# Designing a nanobody against SepF

A binding site built from a helix, strands and loops poses a mixed chemical problem: nonpolar side chains need covering, while polar groups that lose contact with water need new hydrogen-bond partners. Here that site lay on the cell division protein SepF from Mycoplasmatota, and the binder was a nanobody. All structures and effects below were predicted, and none was measured.

Target sequence: MFGKKRKETKPKTLLTSFDLMQTKTVLSSDELLDLCDVILGGRALLANFERIPVAEANRMLAFLSGAVYALNGQVHQTGPHTFLFAGEKEYLDGTLKQYIEDVK

Starting nanobody: QVQLQESGGGLVQAGGSLRLSCAASGTFLIFFTGGWYRQAPGKERELVASIPSDGSTNYADSVKGRFTISRDNAKNTVYLQMNSLKPEDTAVYYCAVGGGGLRGEGEEPQYWGQGTQVTVSS

Predicted starting complex, target first:
Amino acid sequence: MFGKKRKETKPKTLLTSFDLMQTKTVLSSDELLDLCDVILGGRALLANFERIPVAEANRMLAFLSGAVYALNGQVHQTGPHTFLFAGEKEYLDGTLKQYIEDVK
Amino acid sequence: QVQLQESGGGLVQAGGSLRLSCAASGTFLIFFTGGWYRQAPGKERELVASIPSDGSTNYADSVKGRFTISRDNAKNTVYLQMNSLKPEDTAVYYCAVGGGGLRGEGEEPQYWGQGTQVTVSS
């Protein structure tokens, strides 16, 4: 059954929320406000905290979840130390939802 | 590797108390729903208590008022305080976590501990 219709919801010239997603390995708590700015700027943030001690990571995660909450968004833990943060608008085109399903 | 390690089980007389701990490594618990399950010989595993990331708590009817689930995210640990224990509480107790998010995920367990035996004698 080759040649079955490809799943493409938009022309290639339009950027999806997944295309705009910023991926980051967090190295220091000093990065917190820069990470928050990504979310507030309307980009999904896929951030890995494996290098951050548990207590510090929990504080950063709580802060970022507050920003997501204010945007009526969602936080998804996509791996043991990896989290996807995005506001409500970023979920509308379905590409982040598809990514979350794909990494399950 | 995500691991959940239960501790605090043992032999106790009816009416006694035990506190179970579930320490997580290889992940952060802050957005997970934590839960305690138990399985007695020849029975199906059953949910005893759960605590979603928002801190709300749910209990099986058989343990309400006697057991208290809690969590300490800074220590990556979920607890089960078991008071007024009965012989019917005898089982292997398992820690489990699942969900992992704000406003997005279901509560189905994703990771399980190996279990800790609780035996309540008459």
């Amino acid at each position: 059954m080759f040649g079955k219709k490809r799943k493409e919801t938009k022309p290639k010239t339009l950027l999806t929320s997944f295309d705009l997603m910023q991926t980051k390995t967090v190295l220091s708590s000093d990065e917190l406000l820069d990470l928050c700015d990504v979310i507030l700027g309307g980009r999904a943030l896929l951030a890995n905290f494996e290098r951050i001690p548990v207590a510090e990571a929990n504080r950063m995660l709580a802060f970022l979840s507050g920003a997501v909450y204010a945007l009526n968004g969602q936080v998804h833990q996509t791996g043991p130390h990896t989290f996807l943060f995005a506001g409500e608008k970023e979920y509308l085109d379905g590409t982040l939802k598809q990514y979350i399903e794909d990494v399950k | 590797q995500v691991q959940l390690q239960e501790s605090g089980g043992g032999l106790v007389q009816a009416g006694g108390s035990l506190r179970l701990s579930c320490a997580a490594s290889g992940t952060f618990l802050i957005f997970f729903t934590g839960g305690w399950y138990r399985q007695a010989p020849g029975k199906e595993r059953e949910l005893v208590a759960s605590i979603p990331s928002d801190g709300s708590t749910n209990y099986a009817d058989s343990v309400k008022g006697r057991f208290t689930i809690s969590r300490d995210n800074a220590k990556n640990t979920v607890y089960l305080q078991m008071n007024s224990l009965k012989p019917e509480d005898t089982a292997v107790y398992y820690c489990a976590v699942g969900g992992g998010g704000l406003r997005g995920e279901g509560e189905e367990p994703q990771y399980w501990g190996q279990g800790t035996q609780v035996t309540v004698s008459s």

Numbering runs sequentially along each chain, without an antibody scheme. Initially, the binder's CDR1 loop lay against the target's helix and neighboring strands, while CDR3 made backbone hydrogen bonds to target Val75 and Gln77. A script chose the mutations, applying each set to the best design so far, called the working design.

1. Incorporating F28N/R103L/G104Y was predicted to reduce affinity sharply. Binder Phe28 had nestled among target Phe49, Val54, Ala57, Leu61, His81 and Phe83, a largely nonpolar pocket that probably suited asparagine poorly. No reliable pose emerged, and the two CDR3 mutations may have contributed.

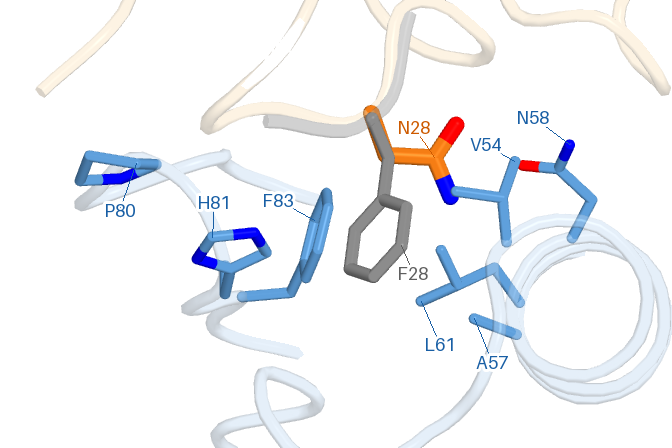
F28N overlaid on the earlier pose, with the old side chain gray, the new one orange, and target residues including Val54, Leu61 and Phe83 blue. In every panel, a dashed line is a polar contact in that particular model; the text counts only contacts that most of the models share.

2. The computed binding outcome for G34A/D54S/E105R, against the working design, was a large loss. None of these binder positions had steadily touched SepF, and the variant could not be placed reliably, so contacts did not explain it.

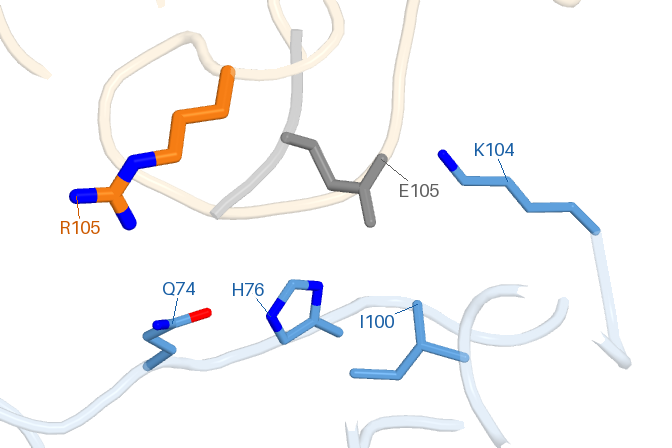
E105R overlaid on the earlier pose, with target Gln74, His76, Ile100 and Lys104.

3. With I30V/L102Q/R103E, the modelled complex was far less stable, and its geometry uncertain. Binder Leu102 had rested against target Ser65, Tyr69 and Val75. Making it polar may have hurt, as may shortening binder Ile30 or reversing the charge at 103.

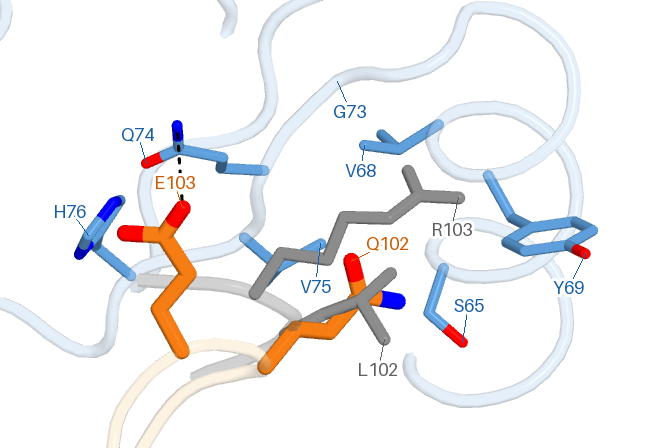
L102Q and R103E, with target Ser65, Tyr69 and Val75.

4. What I30S/G101L/G104Y produced was much weaker predicted binding, without a dependable pose. Serine removed nonpolar bulk that had covered target Asn58, Leu61 and Ala62. Replacing two glycines that only grazed SepF may also have restricted CDR3.

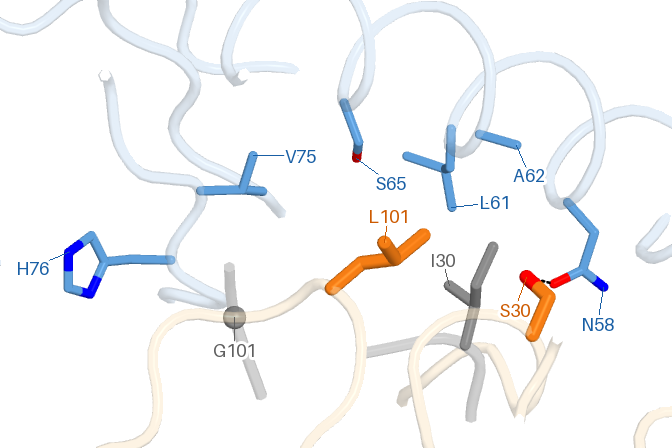
I30S and G101L, with target Asn58, Leu61, Val75 and His76.

5. The binder bearing F28W/I30L/L102M was predicted to underperform the working design badly. All three contact positions stayed hydrophobic, yet no clear binding mode remained, suggesting that shape mattered at one or more of them.

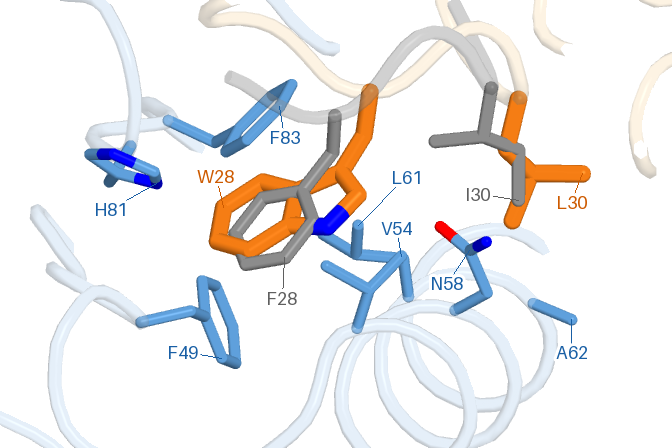
F28W and I30L, with target Phe49, Val54, Leu61 and Phe83.

6. The expected effect of I30Y/F31L/F32L was much stronger binding. Binder Tyr30 kept isoleucine's helix contacts, reached target Ser65 and hydrogen-bonded through its backbone to target Asn58. The smaller Leu31 retained target Val75 and Phe83 but gave up Leu61 and Ser65, perhaps making room for the tyrosine. Binder Leu32 only brushed target Gln77, and binder Arg103 lost its hydrogen bond to target Gly73. The mutations, whose contributions could not be separated here, all entered the working design.

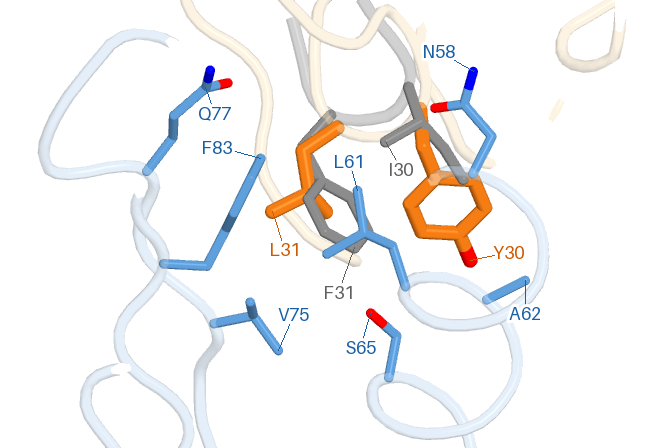
I30Y and F31L, with target Asn58, Leu61, Ser65, Val75 and Phe83.

7. Incorporating G26M/F28Y/Y30R cut predicted affinity steeply and left the pose unresolved. The variant added a hydroxyl to the pocket-filling ring and put a charge where binder Tyr30 had covered target Leu61 and Ala62. Either could have been costly, as could losing the flexibility of binder Gly26.

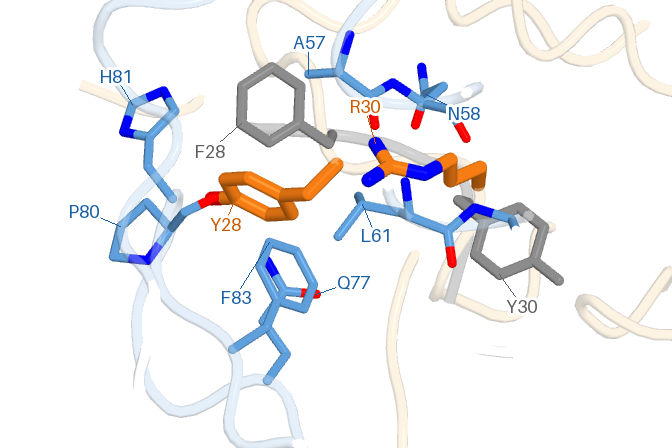
F28Y and Y30R overlaid on the earlier pose, with target Leu61, Ala62 and Phe83.

8. For T27P, the computed outcome relative to the working design was a large loss. Binder Thr27 had hydrogen-bonded to target Gln77 and the backbone of Pro80. Proline lacks both a hydroxyl and a backbone NH, which may explain why no convincing complex formed.

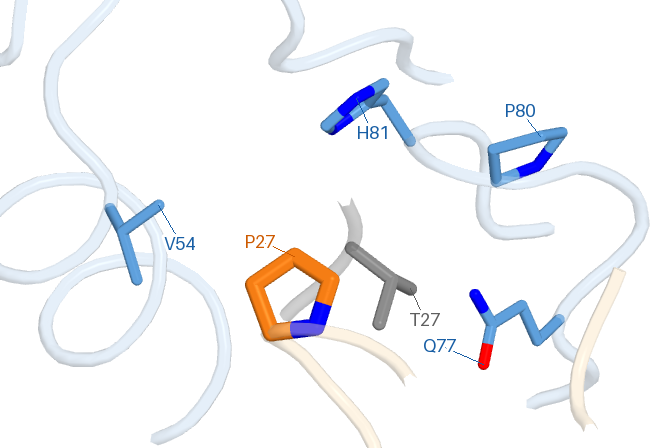
T27P, with target Val54, Gln77, Pro80 and His81.

9. Once the binder acquired R103F, the modelled complex was much less stable. Phenylalanine touched target Tyr69 as arginine had, but binder Leu102 lost target Tyr69 and Val75, and binder Tyr30 stopped packing against target Asn58. The ring apparently disturbed other contacts without adding any.

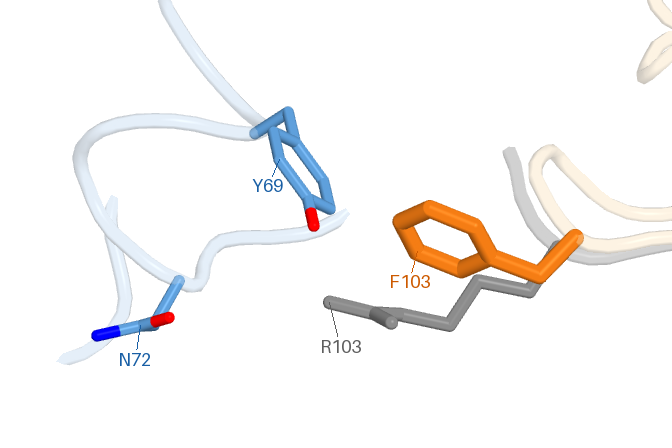
R103F, with target Tyr69 and Asn72.

10. G26F/F28M/L102V produced far weaker predicted binding and no trustworthy pose. Flexible methionine may have filled the pocket less well than a flat ring, while valine had less reach than the leucine spanning target Ser65, Val68, Tyr69 and Val75. Added bulk at binder position 26 was another possible cause.

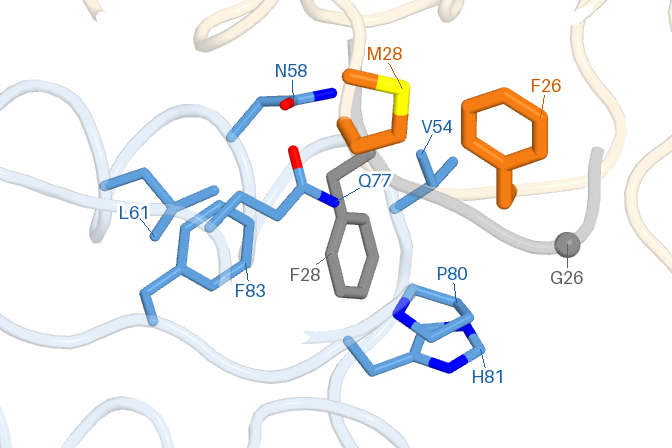
F28M and G26F overlaid on the earlier pose, with target Val54, Pro80, His81 and Phe83.

11. The binder bearing T27V fell far behind the working design in the predictions, with its placement uncertain. Valine is nearly threonine's shape, with a methyl replacing the hydroxyl. Together with the proline variant, this pointed to a need for hydrogen bonding near target Gln77 and Pro80.

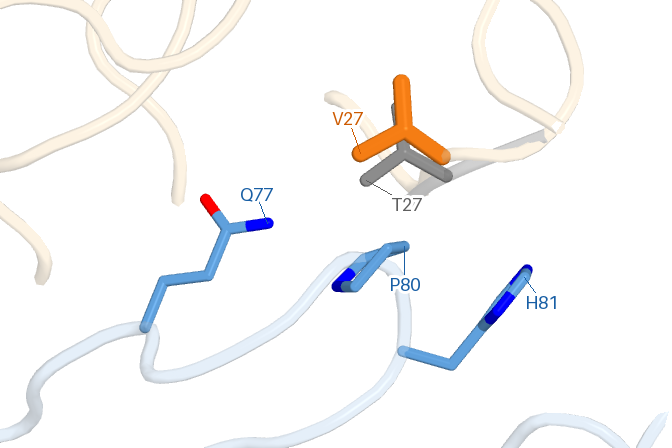
T27V, with target Gln77, Pro80 and His81.

12. The expected effect of F28H/L31S/L32T was much weaker binding. Three hydrophobic binder side chains became more polar, and no settled pose was found. Poorer coverage of the pocket and of target Val75 was a plausible reason.

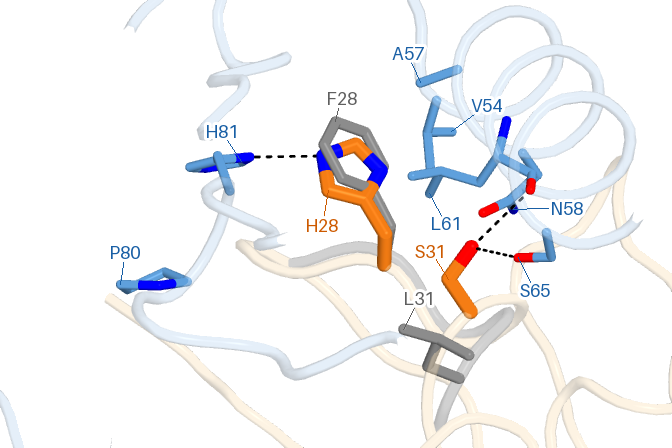
F28H and L31S, with target Val54, Leu61, Ser65 and His81.

13. Incorporating G101N was predicted to boost affinity. Binder Gly101 had skimmed target Val75, and asparagine made no lasting contact, so the benefit was probably indirect, perhaps through loop shape. Binder Tyr30 gained a hydrogen bond to target Ser65, binder Phe28 a backbone hydrogen bond to target Pro80, and binder Leu31 a contact with target His76. In exchange, Phe28 left target Leu61 and Tyr30 left target Asn58. The mutation was carried forward.

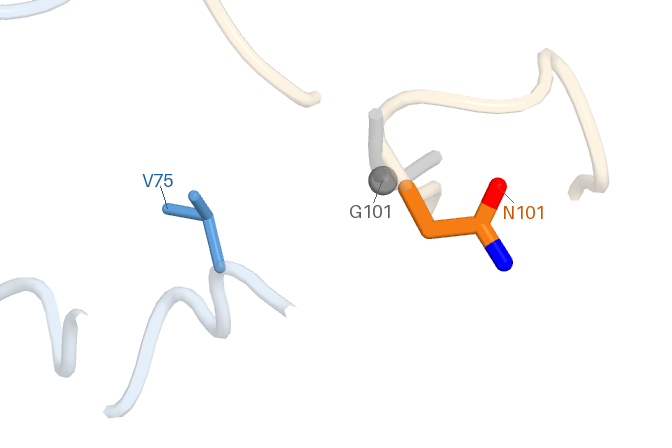
G101N, with target Val75.

14. The computed outcome for Y30I, against the new working design, was a large loss. Isoleucine touched target Asn58 and Leu61 but lacked tyrosine's hydrogen bonds to target Ser65 and the Leu61 backbone. Binder Phe28 also lost its backbone bond. This reversion isolated position 30, supporting tyrosine's value in this background.

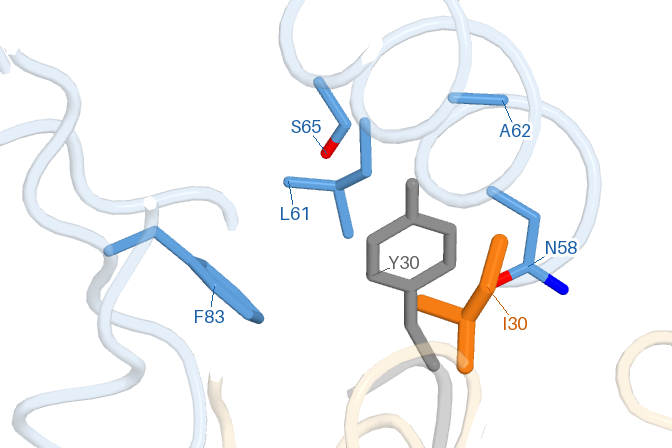
Y30I, with target Asn58, Leu61, Ala62 and Ser65.

15. With L102Y, the modelled complex was less stable. Leucine had fitted against target Ser65 and Val75, whereas tyrosine merely grazed Val75, suggesting a poor fit for the ring. New backbone hydrogen bonds from binder Phe28 and Leu31 to target Gln77 apparently did not compensate.

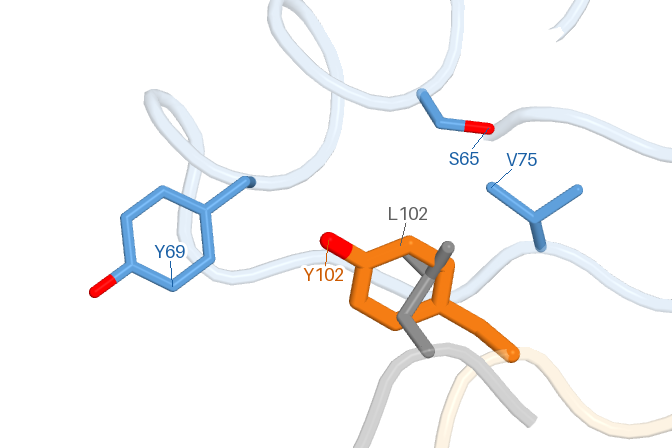
L102Y, with target Ser65, Tyr69 and Val75.

16. What T27Y/L102R/R103Y produced was far weaker predicted binding, with no credible pose. It replaced the binder's small hydrogen-bonding threonine with a bulky ring, put a charge where leucine had met target Val75, and made position 103 aromatic. Each position had already proved sensitive alone, so any could have contributed.

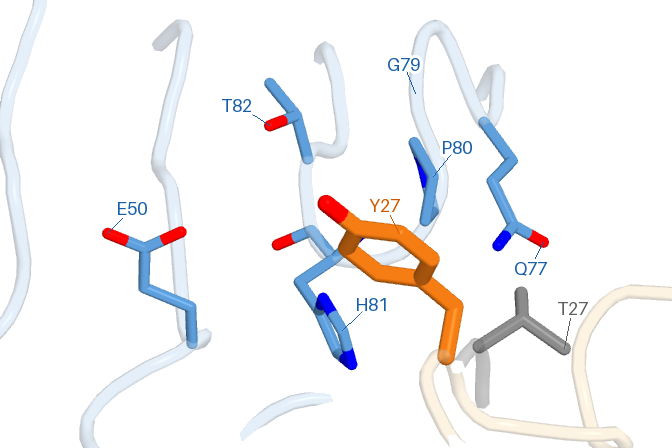
T27Y overlaid on the earlier pose, with target Gln77, Pro80 and His81.

17. The binder bearing Y30I/L31F/G34A was predicted to trail the working design by a wide margin. Binder Phe31 recovered its original contacts, and CDR3 its backbone bonds to target Val75 and Gln77, but tyrosine's hydrogen bonds to the helix disappeared. Y30I alone had been very costly and may have sufficed here. Binder Ala34 made no steady contact.

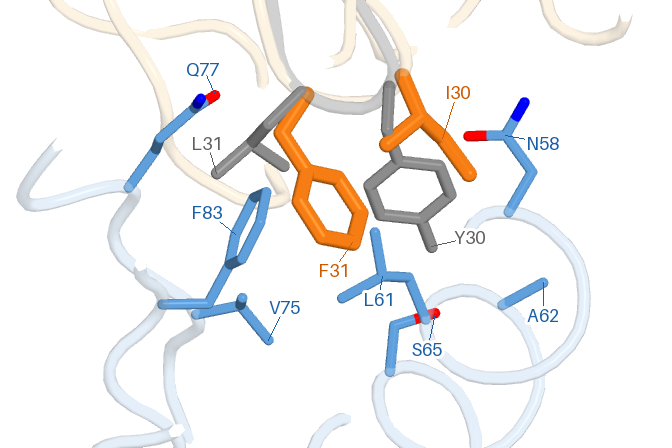
L31F and Y30I, with target Leu61, Ser65, Val75 and Phe83.

18. The expected effect of Y30S was much weaker binding. Serine hydrogen-bonded to target Asn58 but lost tyrosine's contacts with target Leu61, Ala62 and Ser65. A hydroxyl alone seemed insufficient without a ring to cover the helix and extend its reach.

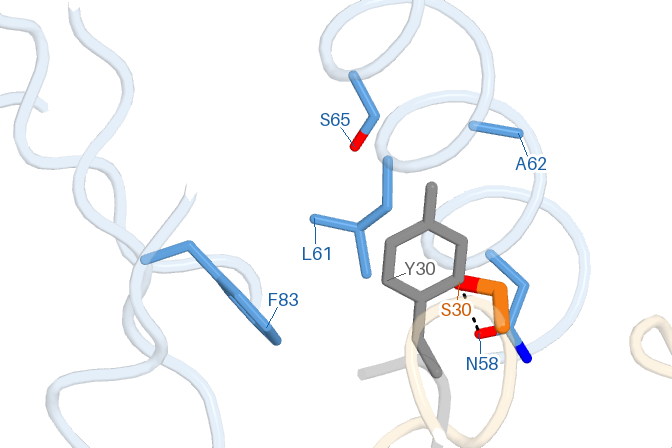
Y30S, with target Asn58, Leu61, Ala62 and Ser65.

The best design overall was variant 13, carrying I30Y/F31L/F32L/G101N. It was predicted to bind far better than the starting nanobody, with a confidently modelled interface.

Final sequence: QVQLQESGGGLVQAGGSLRLSCAASGTFLYLLTGGWYRQAPGKERELVASIPSDGSTNYADSVKGRFTISRDNAKNTVYLQMNSLKPEDTAVYYCAVGGGNLRGEGEEPQYWGQGTQVTVSS

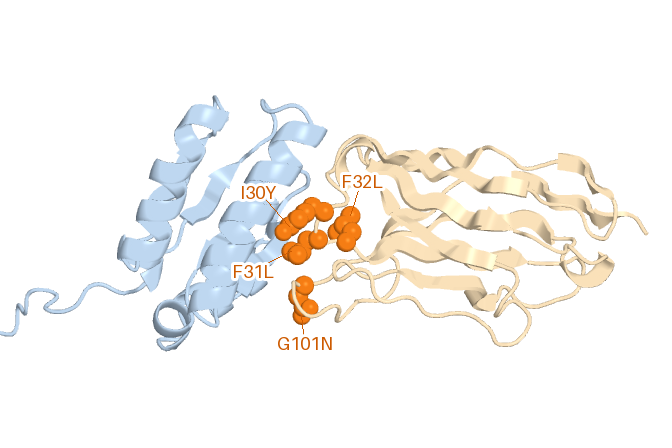
The final complex, with the target pale blue, the binder pale orange, and side chains that differ from the start as orange spheres.

For this target, the predictions favored an interface carried mainly by CDR1. Binder Thr27 supplied a small hydrogen-bonding side chain beside target Gln77 and Pro80. Binder Phe28 placed a nonpolar ring in the pocket around target Phe49, Val54 and Phe83, although it was never mutated alone. Binder Tyr30 combined helix coverage with a hydrogen bond to target Ser65. Leucines at binder positions 31 and 102 covered target Val75, while asparagine at 101 seemed to help indirectly.

The predictions argued against removing the hydroxyl at binder position 27, shrinking Tyr30, or introducing aromatic rings at 102 or 103. Less directly, since those mutations came in groups, they also disfavored replacing Phe28 or making the contacting leucines polar.